User: How can an antibody grip a largely helical site that mixes acidic and basic side chains with hydrophobic patches? The target is a KilA-N DNA-binding domain-containing protein from Rhodobacterales.

Target: MSAAKFGRSVGLRDHGGFIALIEAGHVSAIRQKNPKTGRQQYWLSEEEIASFHGRFVTLTTLSNETGHHRNTLKSLLEASRVARFSQDDRDFGANFLREEAIAALQ

Starting Fv: VH: QVQLQESGPGLVKPSETLSLTCTVSGGSISDFDYPWTWIRQSPGKGLEWIGHILTPRFAVYNPSLKSRLTISIDTSKTQFSLKLSSVTAADTAIYYCVRMVYPVWLDIWGQGTMVTVSS VL: DIQMTQSPSSLSASVGDRVTITCQASQDISSKLNWYQQKPGKAPKLLIYDADELQTGVPSRFSGSGSGTDFTFTISSLQPEDIATYFCQHGLNGAGAFGGGTKVEIK

Predicted complex (target, then binder):
Amino acid sequence: MSAAKFGRSVGLRDHGGFIALIEAGHVSAIRQKNPKTGRQQYWLSEEEIASFHGRFVTLTTLSNETGHHRNTLKSLLEASRVARFSQDDRDFGANFLREEAIAALQ
Amino acid sequence: QVQLQESGPGLVKPSETLSLTCTVSGGSISDFDYPWTWIRQSPGKGLEWIGHILTPRFAVYNPSLKSRLTISIDTSKTQFSLKLSSVTAADTAIYYCVRMVYPVWLDIWGQGTMVTVSS
Amino acid sequence: DIQMTQSPSSLSASVGDRVTITCQASQDISSKLNWYQQKPGKAPKLLIYDADELQTGVPSRFSGSGSGTDFTFTISSLQPEDIATYFCQHGLNGAGAFGGGTKVEIK
Repeated sequence: MSAAKFGRSVGLRDHGGFIALIEAGHVSAIRQKNPKTGRQQYWLSEEEIASFHGRFVTLTTLSNETGHHRNTLKSLLEASRVARFSQDDRDFGANFLREEAIAALQ
Repeated sequence: QVQLQESGPGLVKPSETLSLTCTVSGGSISDFDYPWTWIRQSPGKGLEWIGHILTPRFAVYNPSLKSRLTISIDTSKTQFSLKLSSVTAADTAIYYCVRMVYPVWLDIWGQGTMVTVSS
Repeated sequence: DIQMTQSPSSLSASVGDRVTITCQASQDISSKLNWYQQKPGKAPKLLIYDADELQTGVPSRFSGSGSGTDFTFTISSLQPEDIATYFCQHGLNGAGAFGGGTKVEIK
């Protein structure tokens, strides 16, 4: 599955979002040149998709998993002081460490 | 290798409560932080999603079953359970426990357990 | 609720035939549709996810296509081991609905 397709499916922006997680070394992916366009692209195996979900949630995936609206979940995470996942004052969108998000929803 | 196994009585009397447990094995404790799903299969309704659970606070139920349905999770035992009250013959089915992985797939299935509702 | 209408309910074909199964969603589900194979006495097995992504280890004669409301599953050359019931399923909004299934048999 292409990283661009997967990132959109979990509700993250392409630039400064899911692709940035890969480039920062937080998500494993295969880098390949697209033979049709000549552009470098990232691809995820089923194992790498499962690894993302094991470490992270997004408001989109957490909404699917809990059955609650993303605004409700955002408020619950804020009340528990769970911040967006960030590195060096850079966030990657509405992306959170799974362990922290799950603990806040206990 | 994560494995799922359903357990519980195969025969339940009408009006009583159906109770099943799914045991998750073959993984680390952190592998238990996924949504765990109950699905059933009957000749009359085919495959039907019952509900899933992420944490004790957050269970999601099929609206048609919600009034009779409780799904519970015990992370310390790596188990989750189904209770369906006031059963009728329409609840006769094979019951599966399944791991859900967003965006799309039900990737690890138990072998299924047959539950018959009969007097 | 999103309903899935799967057709046909059953079909018979010869070995080597092209088999086509369709699913229609009651509203736009983008590409969020999966296809499962169930052999008698077994749990369903995922074949295709996100409309057209082939699960690792699934033979290339299986394919999927579609987006929005109309989806197609194809077996390009039916083999004897493909005797099974096939199901579509969507995973939107935390609630998954299945199609009614298509029983595939060899003539």

Expert: It must match charge locally while fitting the helices. Every structure and binding effect here is a computational prediction, not a measurement. H: and L: mark the antibody's heavy and light chains, each numbered sequentially; target residues have no prefix.

User: What does H:p.Pro35Asn/H:p.Val60His/H:p.Tyr102Trp do to the strength of the complex?

Expert: It is predicted to weaken it greatly. Originally, H:Pro35 rests on Glu65 and H:Val60 on Thr66, while H:Tyr102 in CDR-H3 nestles among Val10, His53, Thr61 and Asn64 and hydrogen-bonds to the Ser9 backbone. The mutant has no reliable pose, leaving the cause open.

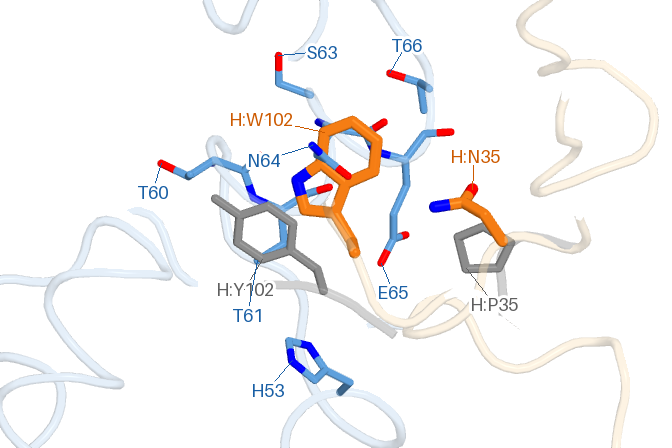
H:p.Tyr102Trp/H:p.Pro35Asn is overlaid on the earlier pose near His53 and Glu65, with old side chains gray, new ones orange and target residues blue. Each close-up shows one of several predicted models, with close polar atoms joined by dashes; the discussion ignores those that don't recur across predictions.

User: How does H:p.Pro56Ala/H:p.Tyr102Arg/L:p.Gly94Glu stack up against the current lead?

Expert: Far behind in predicted binding. H:Pro56 has no stable contact and L:Gly94 only grazes Asn64, making the loss of H:Tyr102 a suspect, but the mutant cannot be placed with confidence.

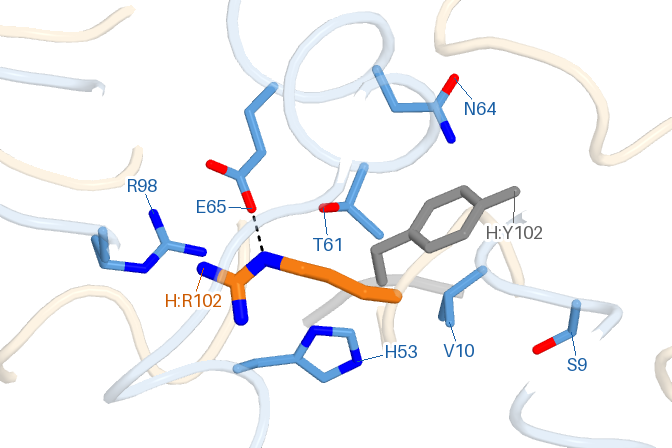
H:p.Tyr102Arg is shown near Ser9, His53 and Asn64.

User: Up, down or flat: how does L:p.Tyr49Arg affect binding?

Expert: Down, by prediction. The framework residue L:Tyr49 lies against Glu46, and arginine yields no dependable pose despite its complementary charge. The ring's shape may matter more here.

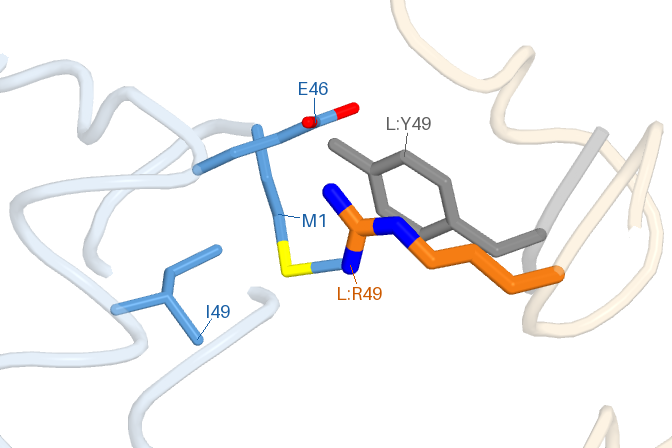
L:p.Tyr49Arg appears beside Met1, Glu46 and Ile49.

User: What does L:p.Gln55Arg do to the complex?

Expert: It strengthens it in the model, becoming the current lead. L:Gln55 merely touches Glu46; arginine keeps that contact and adds a salt bridge, the likely source of the gain. Elsewhere, L:Gly94 gains a backbone hydrogen bond with Asn64, and H:Pro103 leaves Phe6.

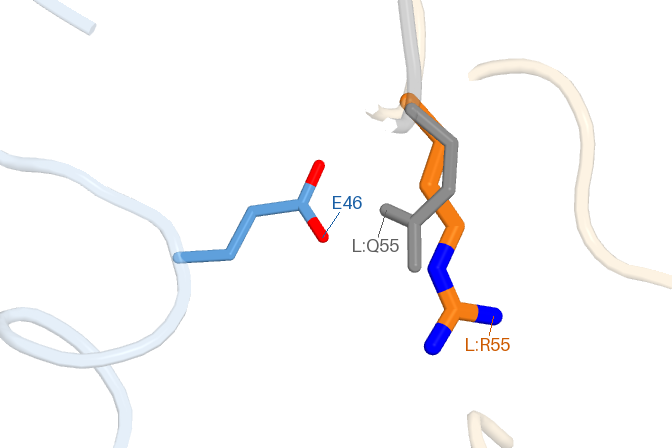
L:p.Gln55Arg is shown with Glu46.

User: How does H:p.Phe32Gly/H:p.Asp33Ser/L:p.Lys32Phe compare with the current lead?

Expert: Behind it in computed binding. H:Gly32 keeps the backbone bond to Arg98 but gives up the ring's contacts with Glu99, Ile102 and Ala103, and H:Ser33 loses its own bond to Arg98. L:Phe32 settles against Ser9, while L:Gly94 loses its Asn64 bond. No single edit can be blamed.

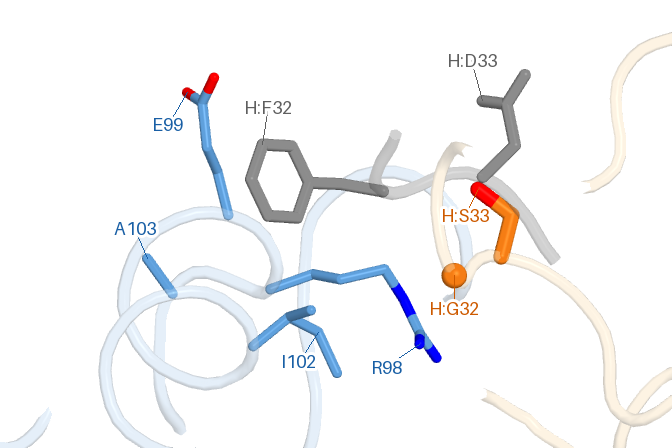
H:p.Phe32Gly/H:p.Asp33Ser appears near Arg98, Glu99 and Ile102.

User: Up, down or flat for L:p.Glu53Asp?

Expert: Predicted binding goes down. The shorter acid still touches Met1 and pairs with Lys5, so its own contacts do not explain the drop. Elsewhere, L:Tyr49 loses contact with Glu46.

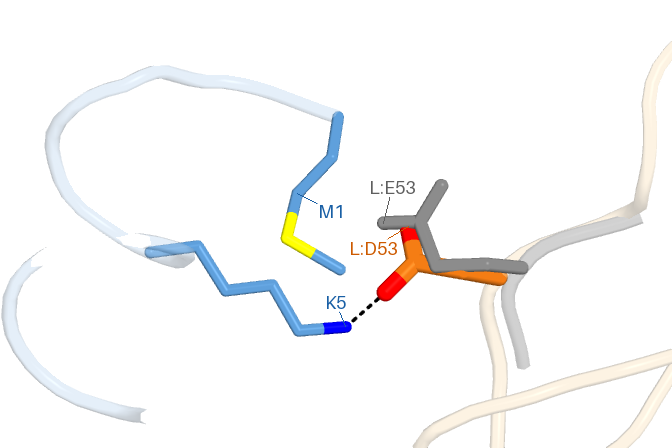
L:p.Glu53Asp is drawn with Met1 and Lys5.

User: What does H:p.Asp31Ser/H:p.Met100Arg/L:p.Arg55Gln do to binding strength?

Expert: It weakens it sharply in the prediction. Heavy position 31 has no steady contact either way, and H:Arg100 gains a hydrogen bond to Asn64 as H:Tyr102 loses one. Reverting L:Arg55 removes the Glu46 salt bridge, probably part of the cost.

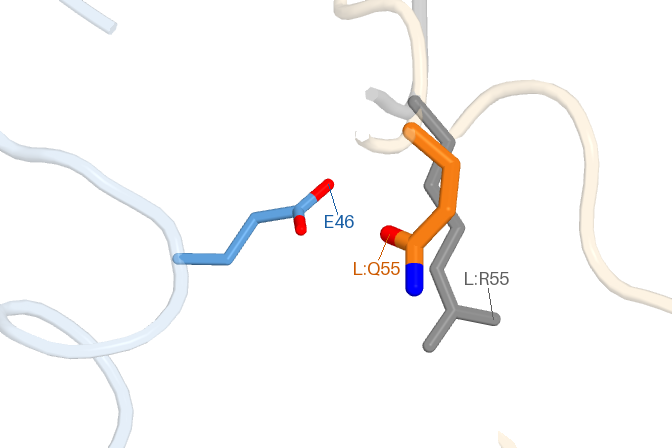
L:p.Arg55Gln appears beside Glu46.

User: Where does H:p.Phe32Gly/H:p.Tyr102Gly/H:p.Val104Ser stand against the current lead?

Expert: Ahead in predicted binding, so all three edits carry forward. H:Gly32 retains the backbone bond to Arg98. H:Gly102 surrenders tyrosine's extensive contacts, and H:Ser104 brushes His53 instead of resting on Asn64, but H:Pro103 now lies against Thr61 and Asn64. Smaller neighbours may let the proline seat itself, though no edit is isolated.

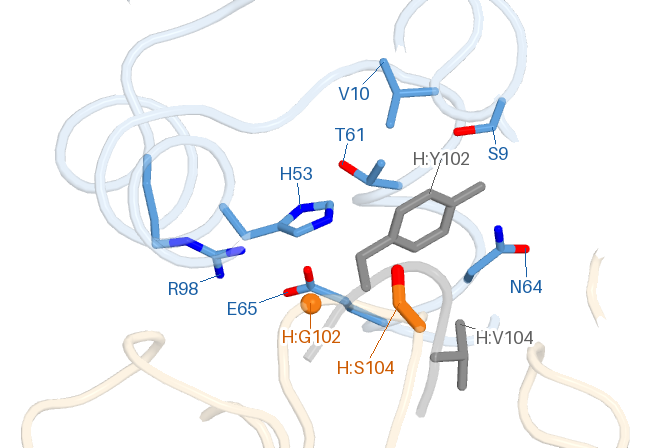
H:p.Tyr102Gly/H:p.Val104Ser is shown near His53, Thr61 and Asn64.

User: Is binding up, down or flat with H:p.Thr55Leu/H:p.Arg57Val/L:p.Leu92Gln?

Expert: Down, as modelled. H:Leu55 makes fuller contact with Ile102 and Gln106, but H:Val57 lacks arginine's hydrogen bond to the Gln106 backbone, and L:Gln92 loses a faint touch on Asn64. Added hydrophobic contact may not repay the lost polar one.

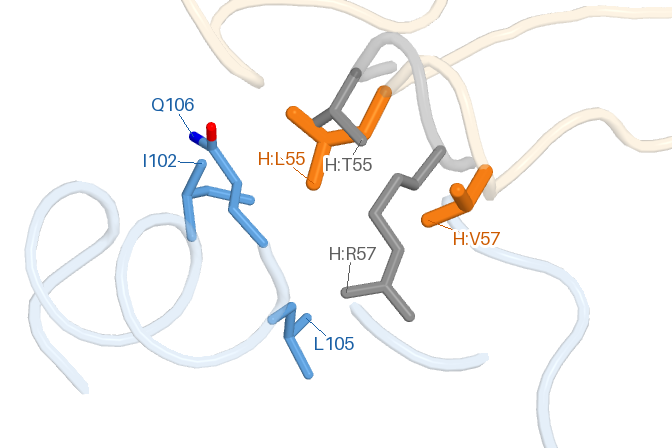
H:p.Thr55Leu/H:p.Arg57Val appears with Ile102, Leu105 and Gln106.

User: What happens to the complex with H:p.Val101Leu/H:p.Pro103Lys/L:p.Glu53Ile?

Expert: It is predicted to be much weaker. The edits replace H:Val101 against Ala50, H:Pro103 against Thr61, Asn64 and Glu65, and an acid paired with Lys5. No trustworthy pose emerges to show which matters most.

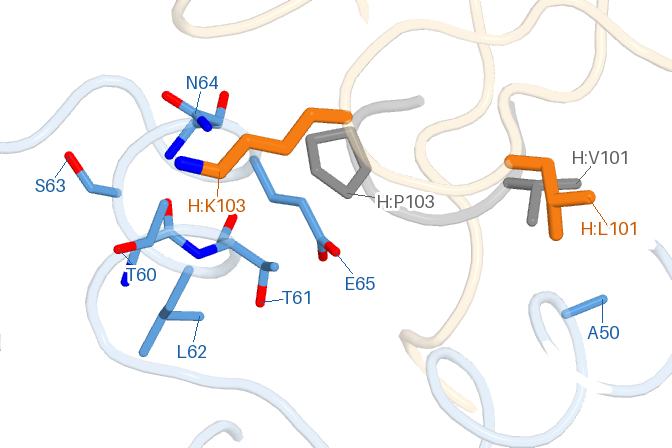
H:p.Pro103Lys/H:p.Val101Leu is overlaid on the earlier pose near Ala50, Thr61 and Asn64.

User: How does L:p.Glu53Asp stack up against the current lead in this background?

Expert: Roughly level in predicted binding, and it is not kept. Aspartate preserves the Lys5 salt bridge and adds a hydrogen bond to the Met1 backbone, while L:Lys32 loses one to Ser9. The same edit's effect evidently depends on its surroundings.

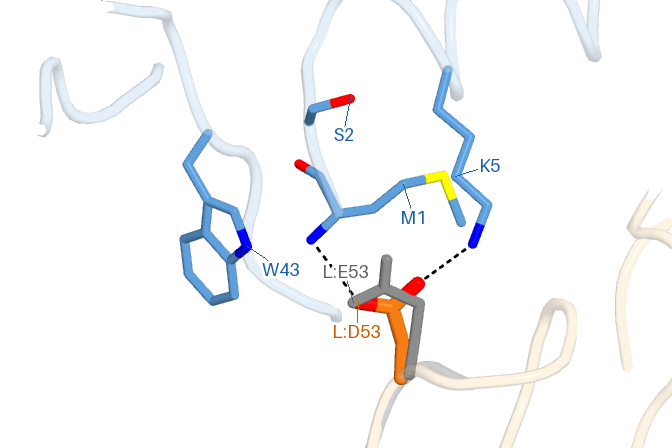
L:p.Glu53Asp is shown near Met1, Ser2 and Lys5.

User: Up, down or flat for H:p.Pro103Trp?

Expert: Computed binding is down. Tryptophan still meets Thr61 and Asn64 but misses Glu65, and the bond from L:Lys32 to Ser9 disappears. Proline's compact, backbone-restraining ring probably fits this spot better.

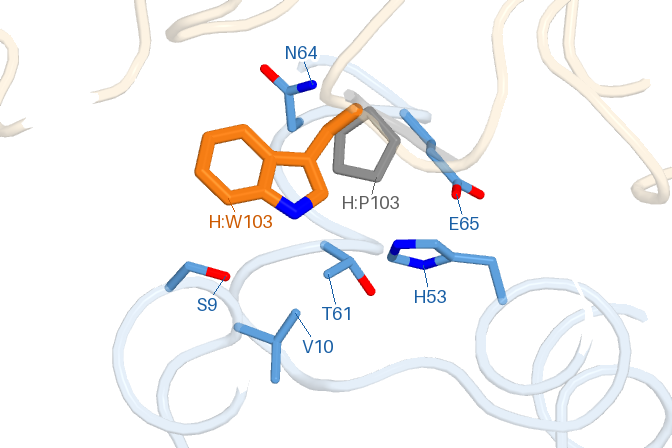
H:p.Pro103Trp appears among Thr61, Asn64 and Glu65.

User: What does H:p.Gly32Glu/H:p.Arg57Tyr/H:p.Pro103Thr do to the complex?

Expert: It is expected to weaken it severely. In the current lead, these positions bond to Arg98, bond to Gln106 and cover the Thr61 patch, respectively. The mutant's placement is too uncertain to explain the loss.

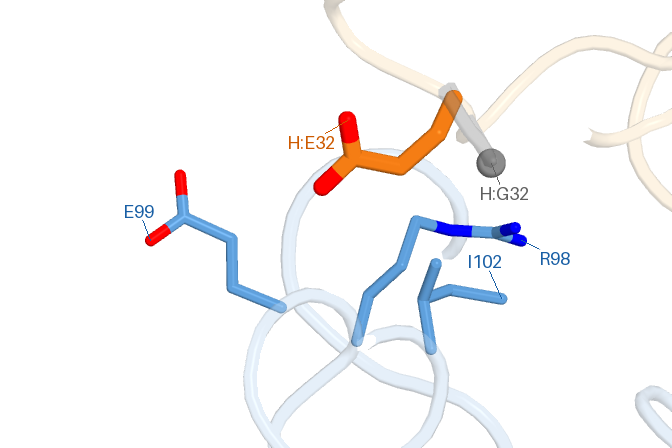
H:p.Gly32Glu is overlaid on the earlier pose near Arg98, Glu99 and Ile102.

User: How does H:p.Gly102Leu/L:p.Tyr49Phe/L:p.Leu92Val compare with the current lead?

Expert: Far behind, by prediction. H:Leu102 engages His53 and Glu65 more closely, but H:Pro35, H:Leu54 and H:Val101 lose Glu65, Ile102 and Ala50, respectively. L:Phe49 also loses Ile49, and L:Val92 has no stable contact. Bulk at heavy position 102 may gain local contacts at its neighbours' expense, though the other edits could contribute.

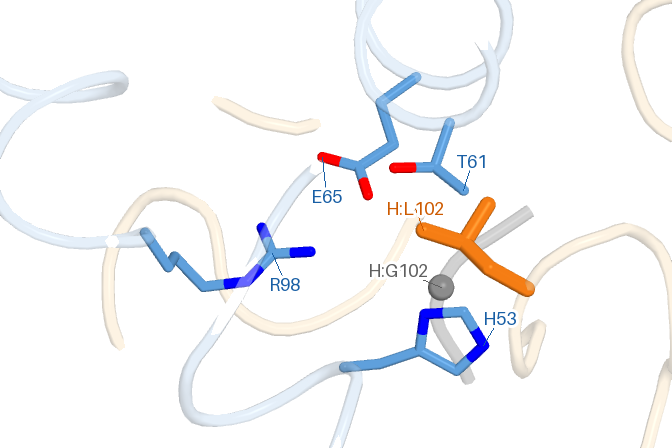
H:p.Gly102Leu is drawn with His53, Thr61 and Glu65.

User: Does H:p.Leu54Ser/H:p.Ser104Leu/L:p.Thr56Leu leave binding up, down or flat?

Expert: Down in the model. H:Ser54 trades packing against Glu65 and Ile102 for hydrogen bonds to Glu65 and Arg98. H:Leu104 only skims Asn64 and Glu65, and L:Leu56, lacking a hydroxyl, keeps just its backbone bond to Glu46. The pose shifts and H:Pro103 leaves Thr61 and Asn64, which may outweigh the new bonds.

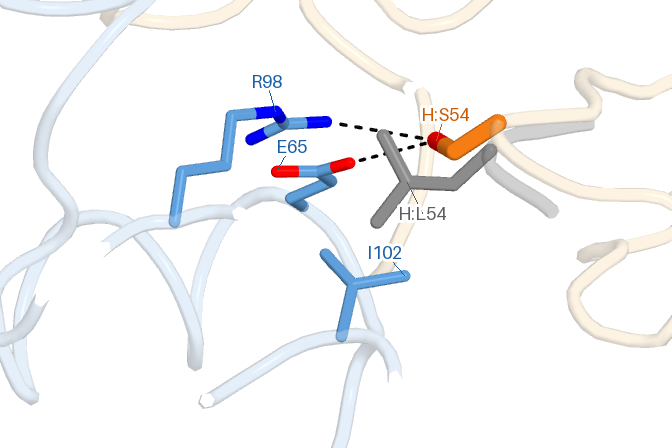
H:p.Leu54Ser appears near Glu65, Arg98 and Ile102, with the old binder overlaid on the new pose.

User: What does H:p.Leu54Trp/H:p.Pro103Asn/L:p.Tyr49Gln do to binding strength?

Expert: It weakens predicted binding greatly. In a shifted pose, H:Trp54 lies against His53, Gly54 and Arg98 instead of Glu65 and Ile102, H:Asn103 retains only Glu65, and L:Gln49 scarcely reaches Met1 and Glu46. H:Pro35 and H:His52 both lose Glu65, suggesting a broadly disturbed fit.

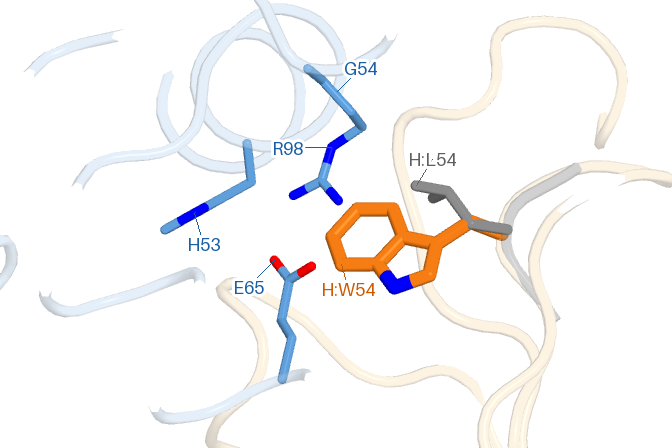
H:p.Leu54Trp appears near His53, Glu65 and Arg98, with the old binder overlaid on the new pose.

User: Where does H:p.Phe58Gln/L:p.Tyr49Met/L:p.Arg55Asn stand against the current lead?

Expert: Far behind in modelled binding. It removes the ring against Thr66, His68 and Leu105, the ring against Met1, Glu46 and Ile49, and the charge paired with Glu46. Without a credible pose, these losses cannot be weighed.

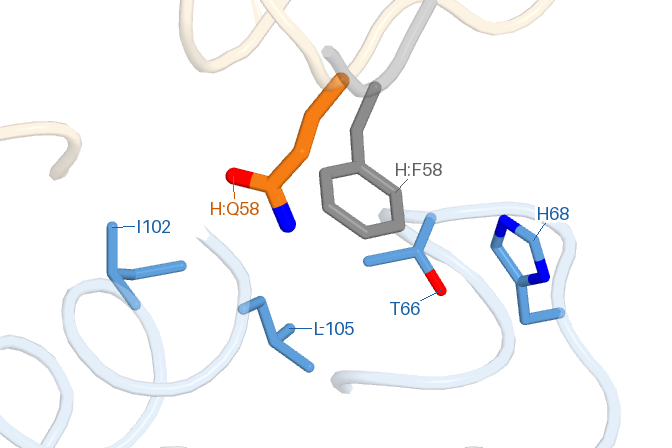
H:p.Phe58Gln is overlaid on the earlier pose near Thr66, His68 and Leu105.

User: Up, down or flat for H:p.Phe58Leu/L:p.Asp50Tyr/L:p.Leu92Thr?

Expert: Up, by prediction, making this the current lead. L:Tyr50 gives up a salt bridge to Lys5 but keeps the backbone bond and spreads across Met1, Phe6 and Ser9. H:Leu58 makes lighter contact than phenylalanine, L:Thr92 still grazes Asn64, and H:Thr55 gains a hydrogen bond to Gln106. Aromatic coverage plausibly helps while nearby acids satisfy Lys5, but the credit belongs to the combination.

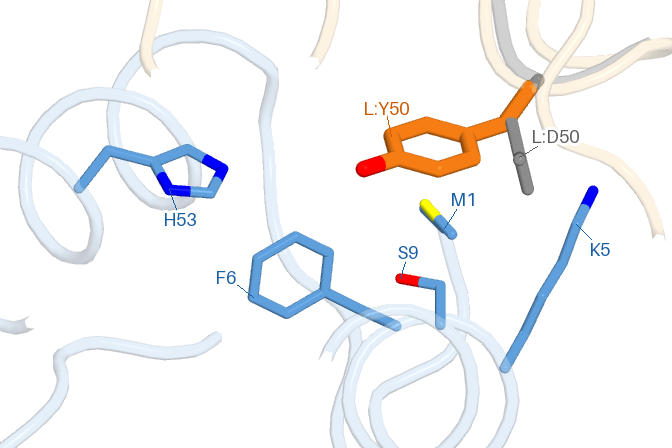
L:p.Asp50Tyr is shown with Met1, Lys5, Phe6 and Ser9.

User: Which design is best overall?

Expert: The one carrying H:p.Phe32Gly/H:p.Phe58Leu/H:p.Tyr102Gly/H:p.Val104Ser and L:p.Asp50Tyr/L:p.Gln55Arg/L:p.Leu92Thr. It is predicted to bind far better than the start, with a confidently modelled interface.

Final Fv: VH: QVQLQESGPGLVKPSETLSLTCTVSGGSISDGDYPWTWIRQSPGKGLEWIGHILTPRLAVYNPSLKSRLTISIDTSKTQFSLKLSSVTAADTAIYYCVRMVGPSWLDIWGQGTMVTVSS VL: DIQMTQSPSSLSASVGDRVTITCQASQDISSKLNWYQQKPGKAPKLLIYYADELRTGVPSRFSGSGSGTDFTFTISSLQPEDIATYFCQHGTNGAGAFGGGTKVEIK

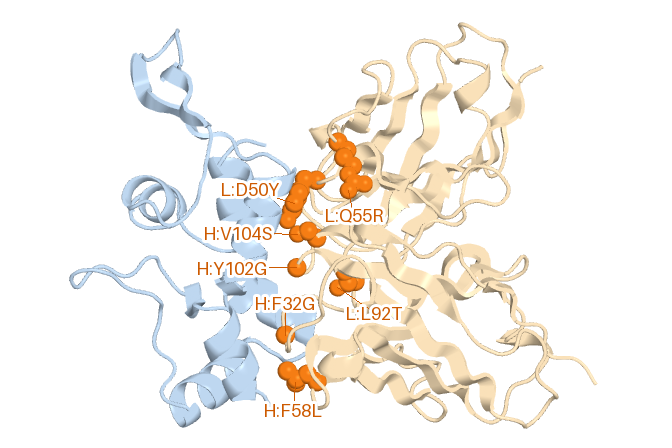
The final complex shows the target in pale blue, the binder in pale orange and side chains changed from the start as orange spheres.

User: What does this target want from a binder?

Expert: The predictions favor locally matched charges. L:Arg55 opposite Glu46 is the only gain traced to a single edit, while the acids L:Asp52 and L:Glu53 pair with Lys5. Aromatic rings accompany them: L:Tyr49 against Glu46, and L:Tyr50 over Met1, Phe6 and Ser9.

They also favor compact side chains in CDR-H3, with H:Val101 on Ala50 and H:Pro103 against His53, Thr61, Asn64 and Glu65, flanked by small H:Gly102 and H:Ser104. H:Pro35, H:His52 and H:Leu54 hold Glu65, the H:Gly32 backbone bonds to Arg98, and polar H:Thr55 and H:Arg57 meet Gln106.

They disfavor replacing H:Pro103, L:Tyr49 or H:Leu54, putting bulk at heavy position 102, and removing the charge of L:Arg55. Much of that evidence comes from combined edits, but it suggests that the fit of a whole loop matters more than the contacts of any one side chain.